Interviewer: The target is the type II toxin-antitoxin system HicA family toxin from Methanococcus maripaludis: MGNSYKIRKVKSSMKKKGFEEENGGNHLKYYFQDENGNRTSVFTVMSHSWLELKDPYISKISKELNFDDKNQFEKYIECTFSKIDYINVLKKKGILTKE

The starting antibody Fv is: VH: EVQLQQSGAELVKPGASVKLSCTASGFTITDYDMHWVKQRPEQGLEWIGRIYPKRGSIKYDPKFQGKATITADTSSNTAYLQLSSLTSEDTAVYYCARQFTLEYWGQGTTLTVSS VL: DIVLTQSQKFMSTSVGDRVSVTCKASQNIILKLAWYQQKPGQSPKALIYSADDRESGVPDRFTGSGSGTDFTLTISNVQSEDLAEYFCQQHYSLPLTFGGGTKLEIK

Here is the predicted structure of the unmutated complex.
């Protein structure tokens, strides 16, 4: 049995955690902004028409956002994993520079 | 319709400088990364750098540090690439493109550096 | 820098065939790979991003697949207008880097 999340909550959590939404056609792009407000190459895509987020898209989005597994991404949605925690993960993985 | 219109071909002498332009329509460059890419027939595609105009942040490939200067003018919706101290190695087609996925490309500007 | 290798420089095929263009990354880039089509005398056109996400307006006969280090662009039901060079590009980290390209010829 896979988890399902209301898309409104997912979008809200991502915006609070440093993602900027970009509208485009049939889908939305979410780009992570670093601690200086600069857009990074970390992004994911969601459908305009989704009401809920389910697998396999949870797994794909989790990978695109560089989480170790779905559980870490789910903690991010539930706000038990902070923006600062996320920035540190990206720096540890070499995706963001410490500079 | 998203379009990137680049300035016309340039024929310049070694040692000169040139400023290439890329004017966007269908979106406001303020909110997007704007990239510059060099293409030579036998050397392929090389990323020069990018600007994120909203924050004024700029990044260059180290190979182009000191050679290339990327700027943007949000009031004219135009990104610029200036190349200095031109040599024959700068003869290429130069493209602008939008975002890290280079989702839209300009038509290219041919630069020829010849004595 | 992340090196992208397209091992086939040239490929020849016929209208109606299926062809696959490969790209290998020098390190794990997860899904952060894009594909471009460049027809003779034209600028590159984006086809695929994030390994398998098709750009708007791209025919569904163009399919991306792969993850990690090994990526494939598959063109099914090849058409005469698919005569082009195909490049991969990683968008995992800066500097952005490109594959050397694969020229597809249509008989």

Designer: Every structure and binding outcome here is computed, not measured.

Interviewer: With H: and L: marking the sequentially numbered heavy and light chains, and target residues unprefixed, where does H:Y52D with H:F100L and L:H91Y stand against the parent sequence?

Designer: Far behind in predicted binding. In the parent, H:Tyr52 in CDR-H2 hydrogen-bonds to Glu20, H:Phe100 lies along Arg39 to Ser41, and L:His91 rests against Phe43. Aspartate might repel Glu20, but the variant has no reliable modelled placement, so the cause is uncertain.

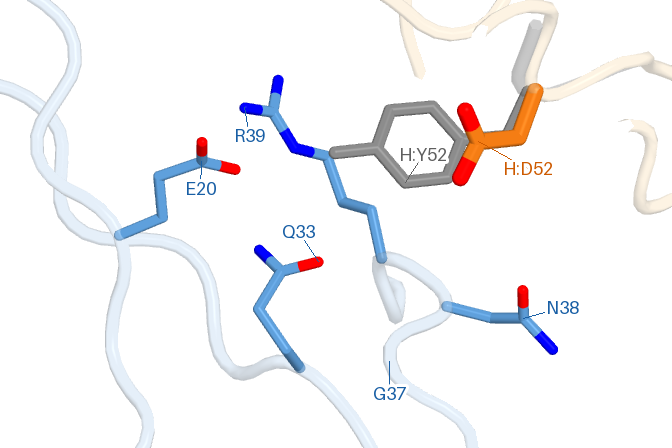
H:Y52D overlaid on the parent's pose near Glu20 and Arg39, with the old side chain gray, the new one orange and target residues blue. In every panel, a dashed line is a polar contact in that particular model; some don't hold up in repeat predictions, and the text doesn't count them.

Interviewer: Rate L:Y49F with L:D52Q as positive, negative or null for affinity.

Designer: Null, by prediction. Framework residue L:Tyr49 loses its hydroxyl and its hydrogen bond to His27, but phenylalanine nestles against Lys29, Phe43 and Val45. L:Gln52 still touches Lys60, without aspartate's salt bridge. Added packing may offset the polar losses. The parent stays.

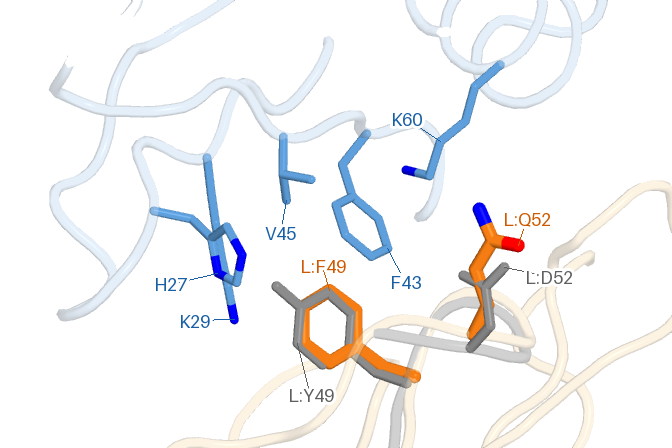
L:Y49F and L:D52Q with His27, Lys29, Phe43, Val45 and Lys60.

Interviewer: With H:R55E and L:Y49D, does the antibody hold the target better or worse than the parent does?

Designer: Much worse, the prediction says, with no dependable binding arrangement. The parent's H:Arg55 hydrogen-bonds to the backbone of Gly37, which a charged glutamate cannot donate to. L:Asp49 would put a charge where a ring covered Val45. Either could be costly.

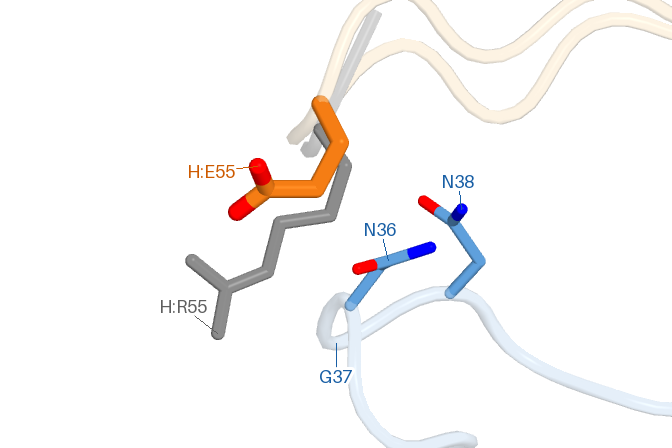
H:R55E overlaid on the parent's pose beside Asn36, Gly37 and Asn38.

Interviewer: What's the verdict on H:Q99D, L:L31D and L:S50V?

Designer: Favourable: predicted binding improves, and this becomes the parent sequence. In CDR-H3, H:Gln99 hydrogen-bonded to Glu22 and Arg39; aspartate forms salt bridges with Lys29 and Arg39 and a hydrogen bond to Tyr31. L:Asp31 turns leucine's simple contact with Lys60 into a salt bridge, though L:Asp53 loses its own. L:Val50 settles against Phe43, which serine only grazed. Together, these gains apparently outweigh bringing the acids near Glu22 and Glu64.

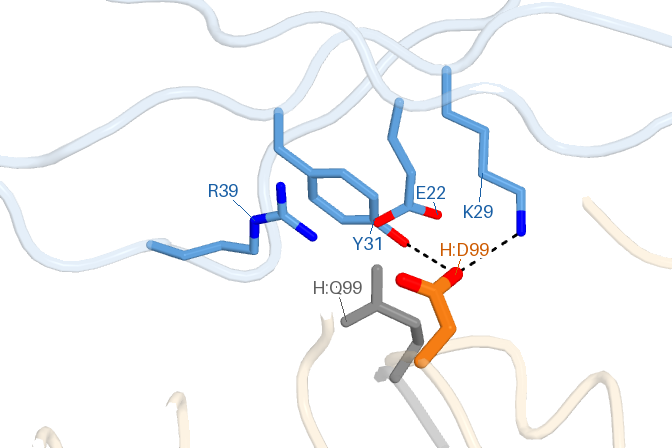
H:Q99D among Glu22, Lys29, Tyr31 and Arg39.

Interviewer: Tell me plainly whether H:Y32E with L:D52L helps or harms.

Designer: It harms predicted binding. H:Tyr32 in CDR-H1 lay against Glu22 and hydrogen-bonded to the Asn23 backbone. Glutamate gains a salt bridge to Arg39 but sits near Glu22's like charge. L:Leu52 loses aspartate's faint touch on Lys60, and L:Asp31's bridge to that lysine disappears. A new ion pair seems insufficient compensation.

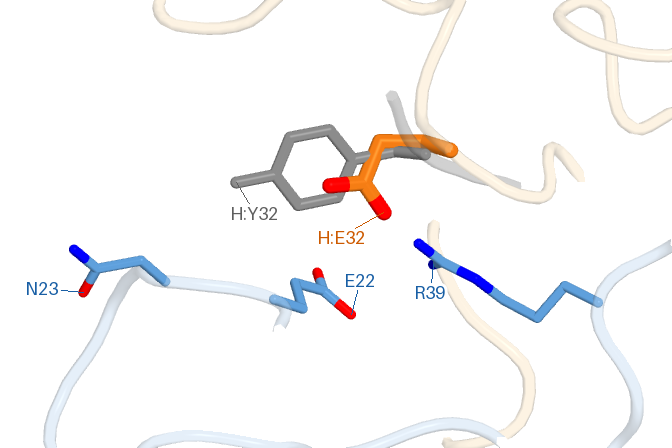
H:Y32E with Glu22, Asn23 and Arg39.

Interviewer: Where does H:D31Y with L:K32F stand relative to the parent?

Designer: Far behind in the prediction, which finds no trustworthy complex. H:Asp31 only skimmed the target, whereas L:Lys32 in CDR-L1 hydrogen-bonded to the backbones of Phe43 and Glu64. A phenyl ring cannot donate those bonds, making it the likelier cause.

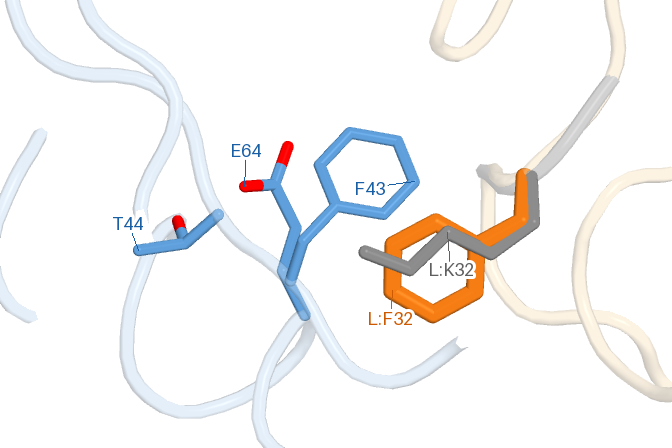
L:K32F overlaid on the parent's pose near Phe43, Thr44 and Glu64.

Interviewer: How would you rate H:Y52K, L:D53S and L:H91L?

Designer: Negative for predicted affinity. H:Lys52 reaches the Arg39 backbone but gives up tyrosine's Glu20 hydrogen bond and its packing against Arg39. H:Asp99 also loses its Lys29 bridge. Position L:53 stays marginal and L:Leu91 keeps histidine's Phe43 contact, so I suspect the heavy-chain change.

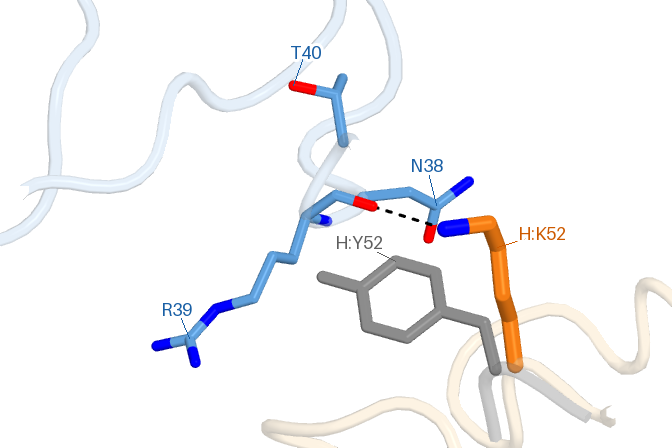
H:Y52K near Asn38, Arg39 and Thr40, with the parent overlaid on the variant's pose.

Interviewer: Is the design better or worse off with H:R55H and H:D99E?

Designer: It is predicted to bind much worse, with no convincing placement. Glutamate keeps H:Asp99's charge but adds a methylene, which may spoil the fit among Lys29, Tyr31 and Arg39. Histidine may also fall short of the Gly37 backbone that arginine reached. The effects can't be separated.

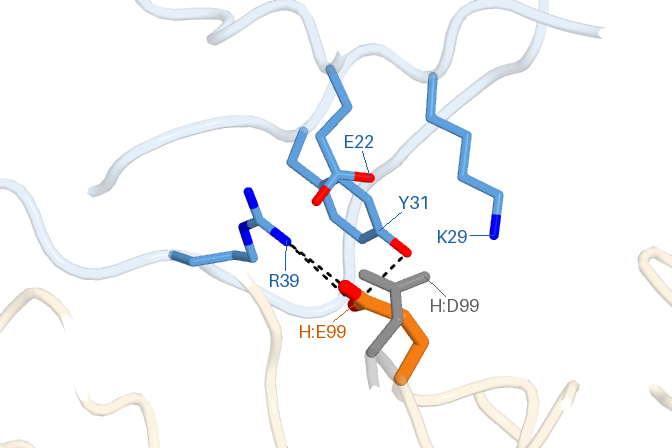
H:D99E with Glu22, Lys29, Tyr31 and Arg39.

Interviewer: Your verdict on L:D52A with L:Y92M?

Designer: Unfavourable, with weaker predicted binding. In CDR-L3, methionine preserves tyrosine's Ile95 contact and backbone hydrogen bond to Ser41. L:Ala52 leaves the target, and L:Asp31 again loses its Lys60 bridge, although L:Asp53 regains one. Since that loss also accompanied leucine, L:Asp52 may support its neighbourhood indirectly.

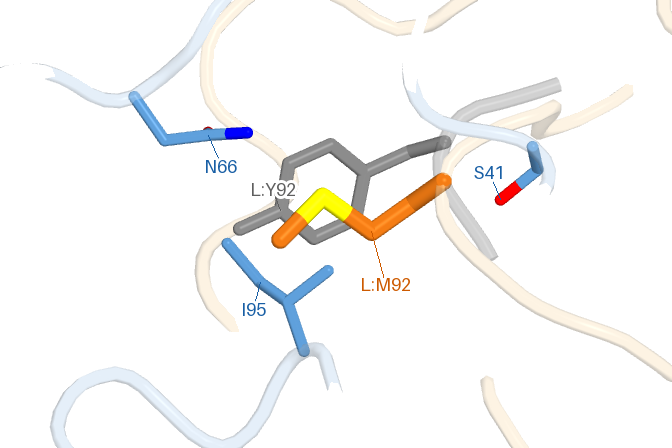
L:Y92M with Ser41, Asn66 and Ile95.

Interviewer: Do H:D31N, H:P53A and H:T101N help or harm?

Designer: They harm predicted binding greatly. H:Asn101 keeps threonine's hydrogen bond to Lys29 but loses its contact with Phe43, perhaps for want of the methyl group. H:Phe100 also leaves Tyr31. Position H:31 stays peripheral and H:53 makes no lasting contact, though removing proline could loosen CDR-H2. The contacts alone hardly explain so large a drop.

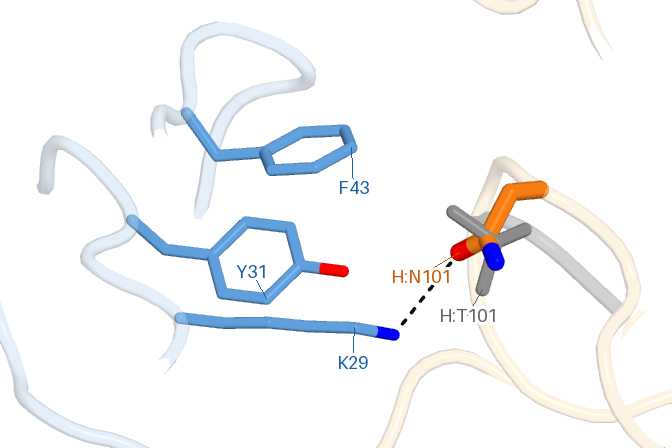
H:T101N with Lys29, Tyr31 and Phe43.

Interviewer: Where do H:R55Q and L:Y92N place the design?

Designer: Ahead in predicted binding, so both enter the parent sequence. Arginine at H:55 engaged only Gly37. Glutamine keeps that backbone bond, adds hydrogen bonds to Gln33 and the Arg39 backbone, and lies against Asn38 and Arg39. A neutral amide both donates and accepts, which may suit this loop. L:Asn92 gives up tyrosine's Ile95 contact and Ser41 bond, so glutamine is the more plausible contributor, though neither is tried alone.

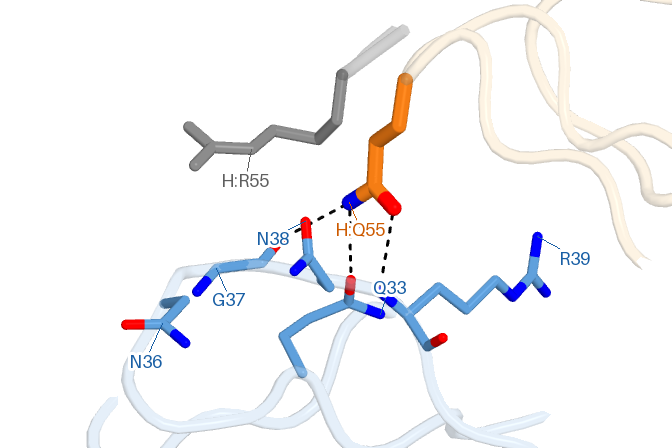
H:R55Q with Gln33 and Asn36 through Arg39.

Interviewer: Positive, negative or null for H:T30R with H:F100M?

Designer: Positive, by prediction, and both carry forward. H:Arg30, like threonine, makes no persistent target contact, and H:Met100 touches Ser41 just as phenylalanine did. H:Asp99 now also presses against Lys29. Flexible methionine might let CDR-H3 settle, but the contacts don't clearly explain the gain.

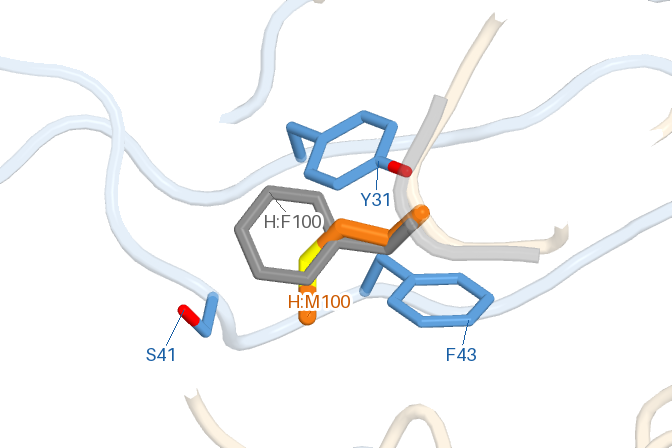
H:F100M with Tyr31, Ser41 and Phe43.

Interviewer: How well does the variant with H:Y52M and L:V50N bind, compared with the parent?

Designer: Far worse, as modelled, with no credible docking arrangement. Methionine lacks the hydroxyl of H:Tyr52, which hydrogen-bonds to Glu20 and Arg39 in this parent. Asparagine puts a polar amide where L:Val50 meets the Phe43 ring. Either loss could matter.

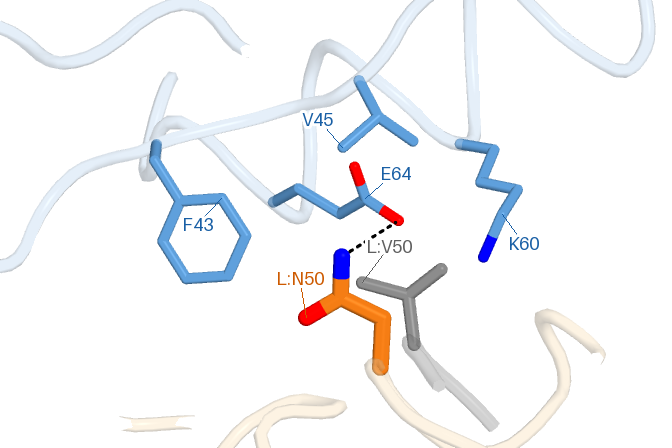
L:V50N with Phe43, Val45, Lys60 and Glu64.

Interviewer: What's the verdict on H:Y32F, L:I30L and L:Y49S?

Designer: Neutral. Predicted binding is about unchanged, and the parent stays. H:Phe32 loses the hydrogen bond to Asn23 but lies along Glu22, Asn23 and Gly24, suggesting the ring matters more than the hydroxyl. L:Leu30 touches Glu64 where isoleucine touched Lys63. L:Ser49 abandons His27 and Val45, a loss perhaps offset as H:Arg98 bonds to the Gly24 backbone and H:Met100 meets Tyr31.

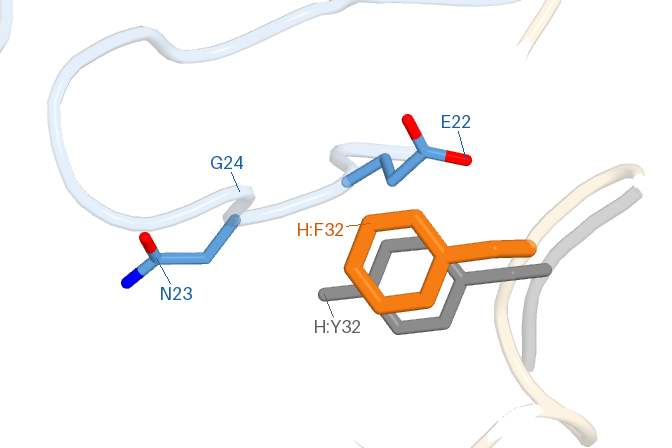
H:Y32F beside Glu22, Asn23 and Gly24.

Interviewer: Plainly, do H:Y32R, L:V50P and L:N92K help or harm?

Designer: They harm binding badly in the prediction, leaving the placement unresolved. Arginine might seem suited to Glu22, but it removes the ring resting there. Proline could distort CDR-L2, where L:Val50 touches Phe43 and its backbone bonds to Lys60. L:Lys92 adds charge where asparagine only brushed Ser41. No single cause is isolated.

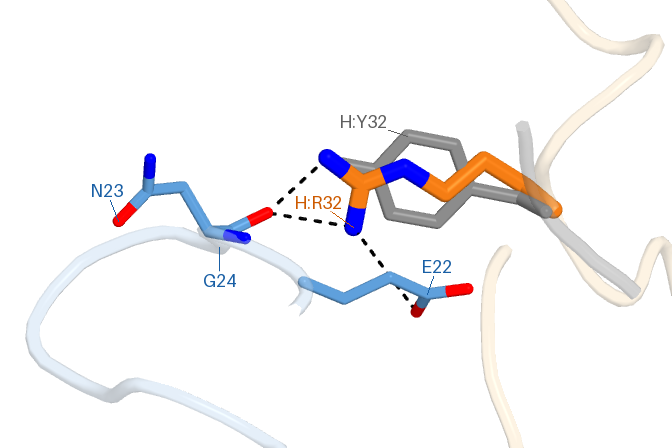
H:Y32R beside Glu22, Asn23 and Gly24.

Interviewer: How does the variant with H:D33K, H:K54S and L:R54I compare?

Designer: It falls far behind in predicted binding, with no reliable complex. H:Asp33 formed a salt bridge with Arg39, which lysine would probably repel. H:Ser54 cannot replace lysine's bridge to Glu20. L:Arg54 merely grazed His27, so broken heavy-chain charge pairing is the likelier explanation.

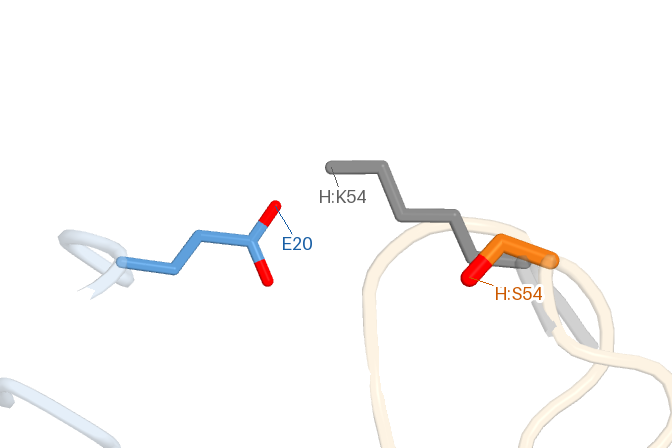
H:K54S overlaid on the parent's pose beside Glu20.

Interviewer: Rate L:K32H with L:S93Q.

Designer: Negative, the prediction indicates. Histidine keeps lysine's contacts with Glu64 but loses both the backbone bond and the packing at Phe43, probably because it is shorter. L:Gln93 drops serine's slight contact with Ser41. H:Asp99 regains a bridge to Arg39, apparently without making up the difference.

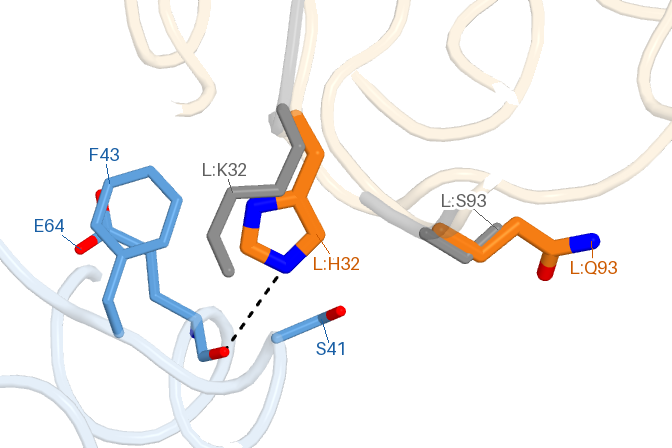
L:K32H and L:S93Q with Ser41, Phe43 and Glu64.

Interviewer: Which design is best overall?

Designer: The one carrying H:T30R, H:R55Q, H:Q99D, H:F100M, L:L31D, L:S50V and L:Y92N. Its modelled interface is confident, and it is predicted to bind far better than the start.

Its sequence is: VH: EVQLQQSGAELVKPGASVKLSCTASGFTIRDYDMHWVKQRPEQGLEWIGRIYPKQGSIKYDPKFQGKATITADTSSNTAYLQLSSLTSEDTAVYYCARDMTLEYWGQGTTLTVSS VL: DIVLTQSQKFMSTSVGDRVSVTCKASQNIIDKLAWYQQKPGQSPKALIYVADDRESGVPDRFTGSGSGTDFTLTISNVQSEDLAEYFCQQHNSLPLTFGGGTKLEIK

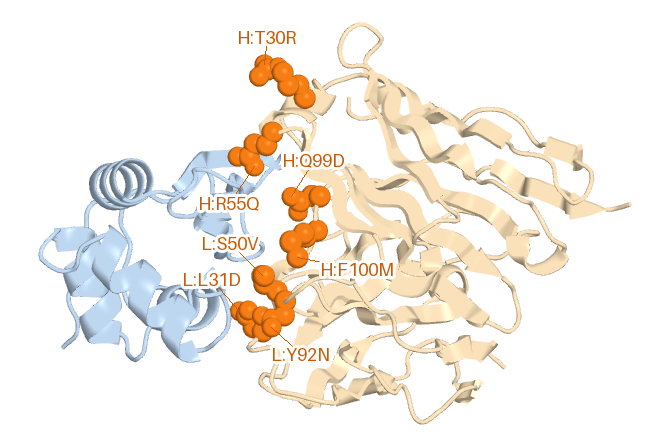
The whole final complex, with the target pale blue, the binder pale orange and side chains differing from the start as orange spheres.

Interviewer: What does this target want from a binder?

Designer: The predictions favor well-placed complementary charges: aspartate at H:99 for Lys29, at H:33 for Arg39 and at L:31 for Lys60, with L:Asp52 in support, and lysine at H:54 for Glu20. They favor long L:Lys32 reaching the backbones of Phe43 and Glu64, tyrosine at H:52, and neutral glutamine at H:55 against the Gly37 loop. For packing, they prefer an aromatic ring at H:32, methionine at H:100, and compact L:Val50 and H:Thr101 against Phe43. Positions L:49 and L:92 look more forgiving.

They disfavor charge at H:32, nonpolar side chains at L:52, replacing H:Tyr52 or L:Lys32, lengthening H:Asp99 and reversing H:Asp33's charge. Because every round combines substitutions, each preference for a single position remains an inference.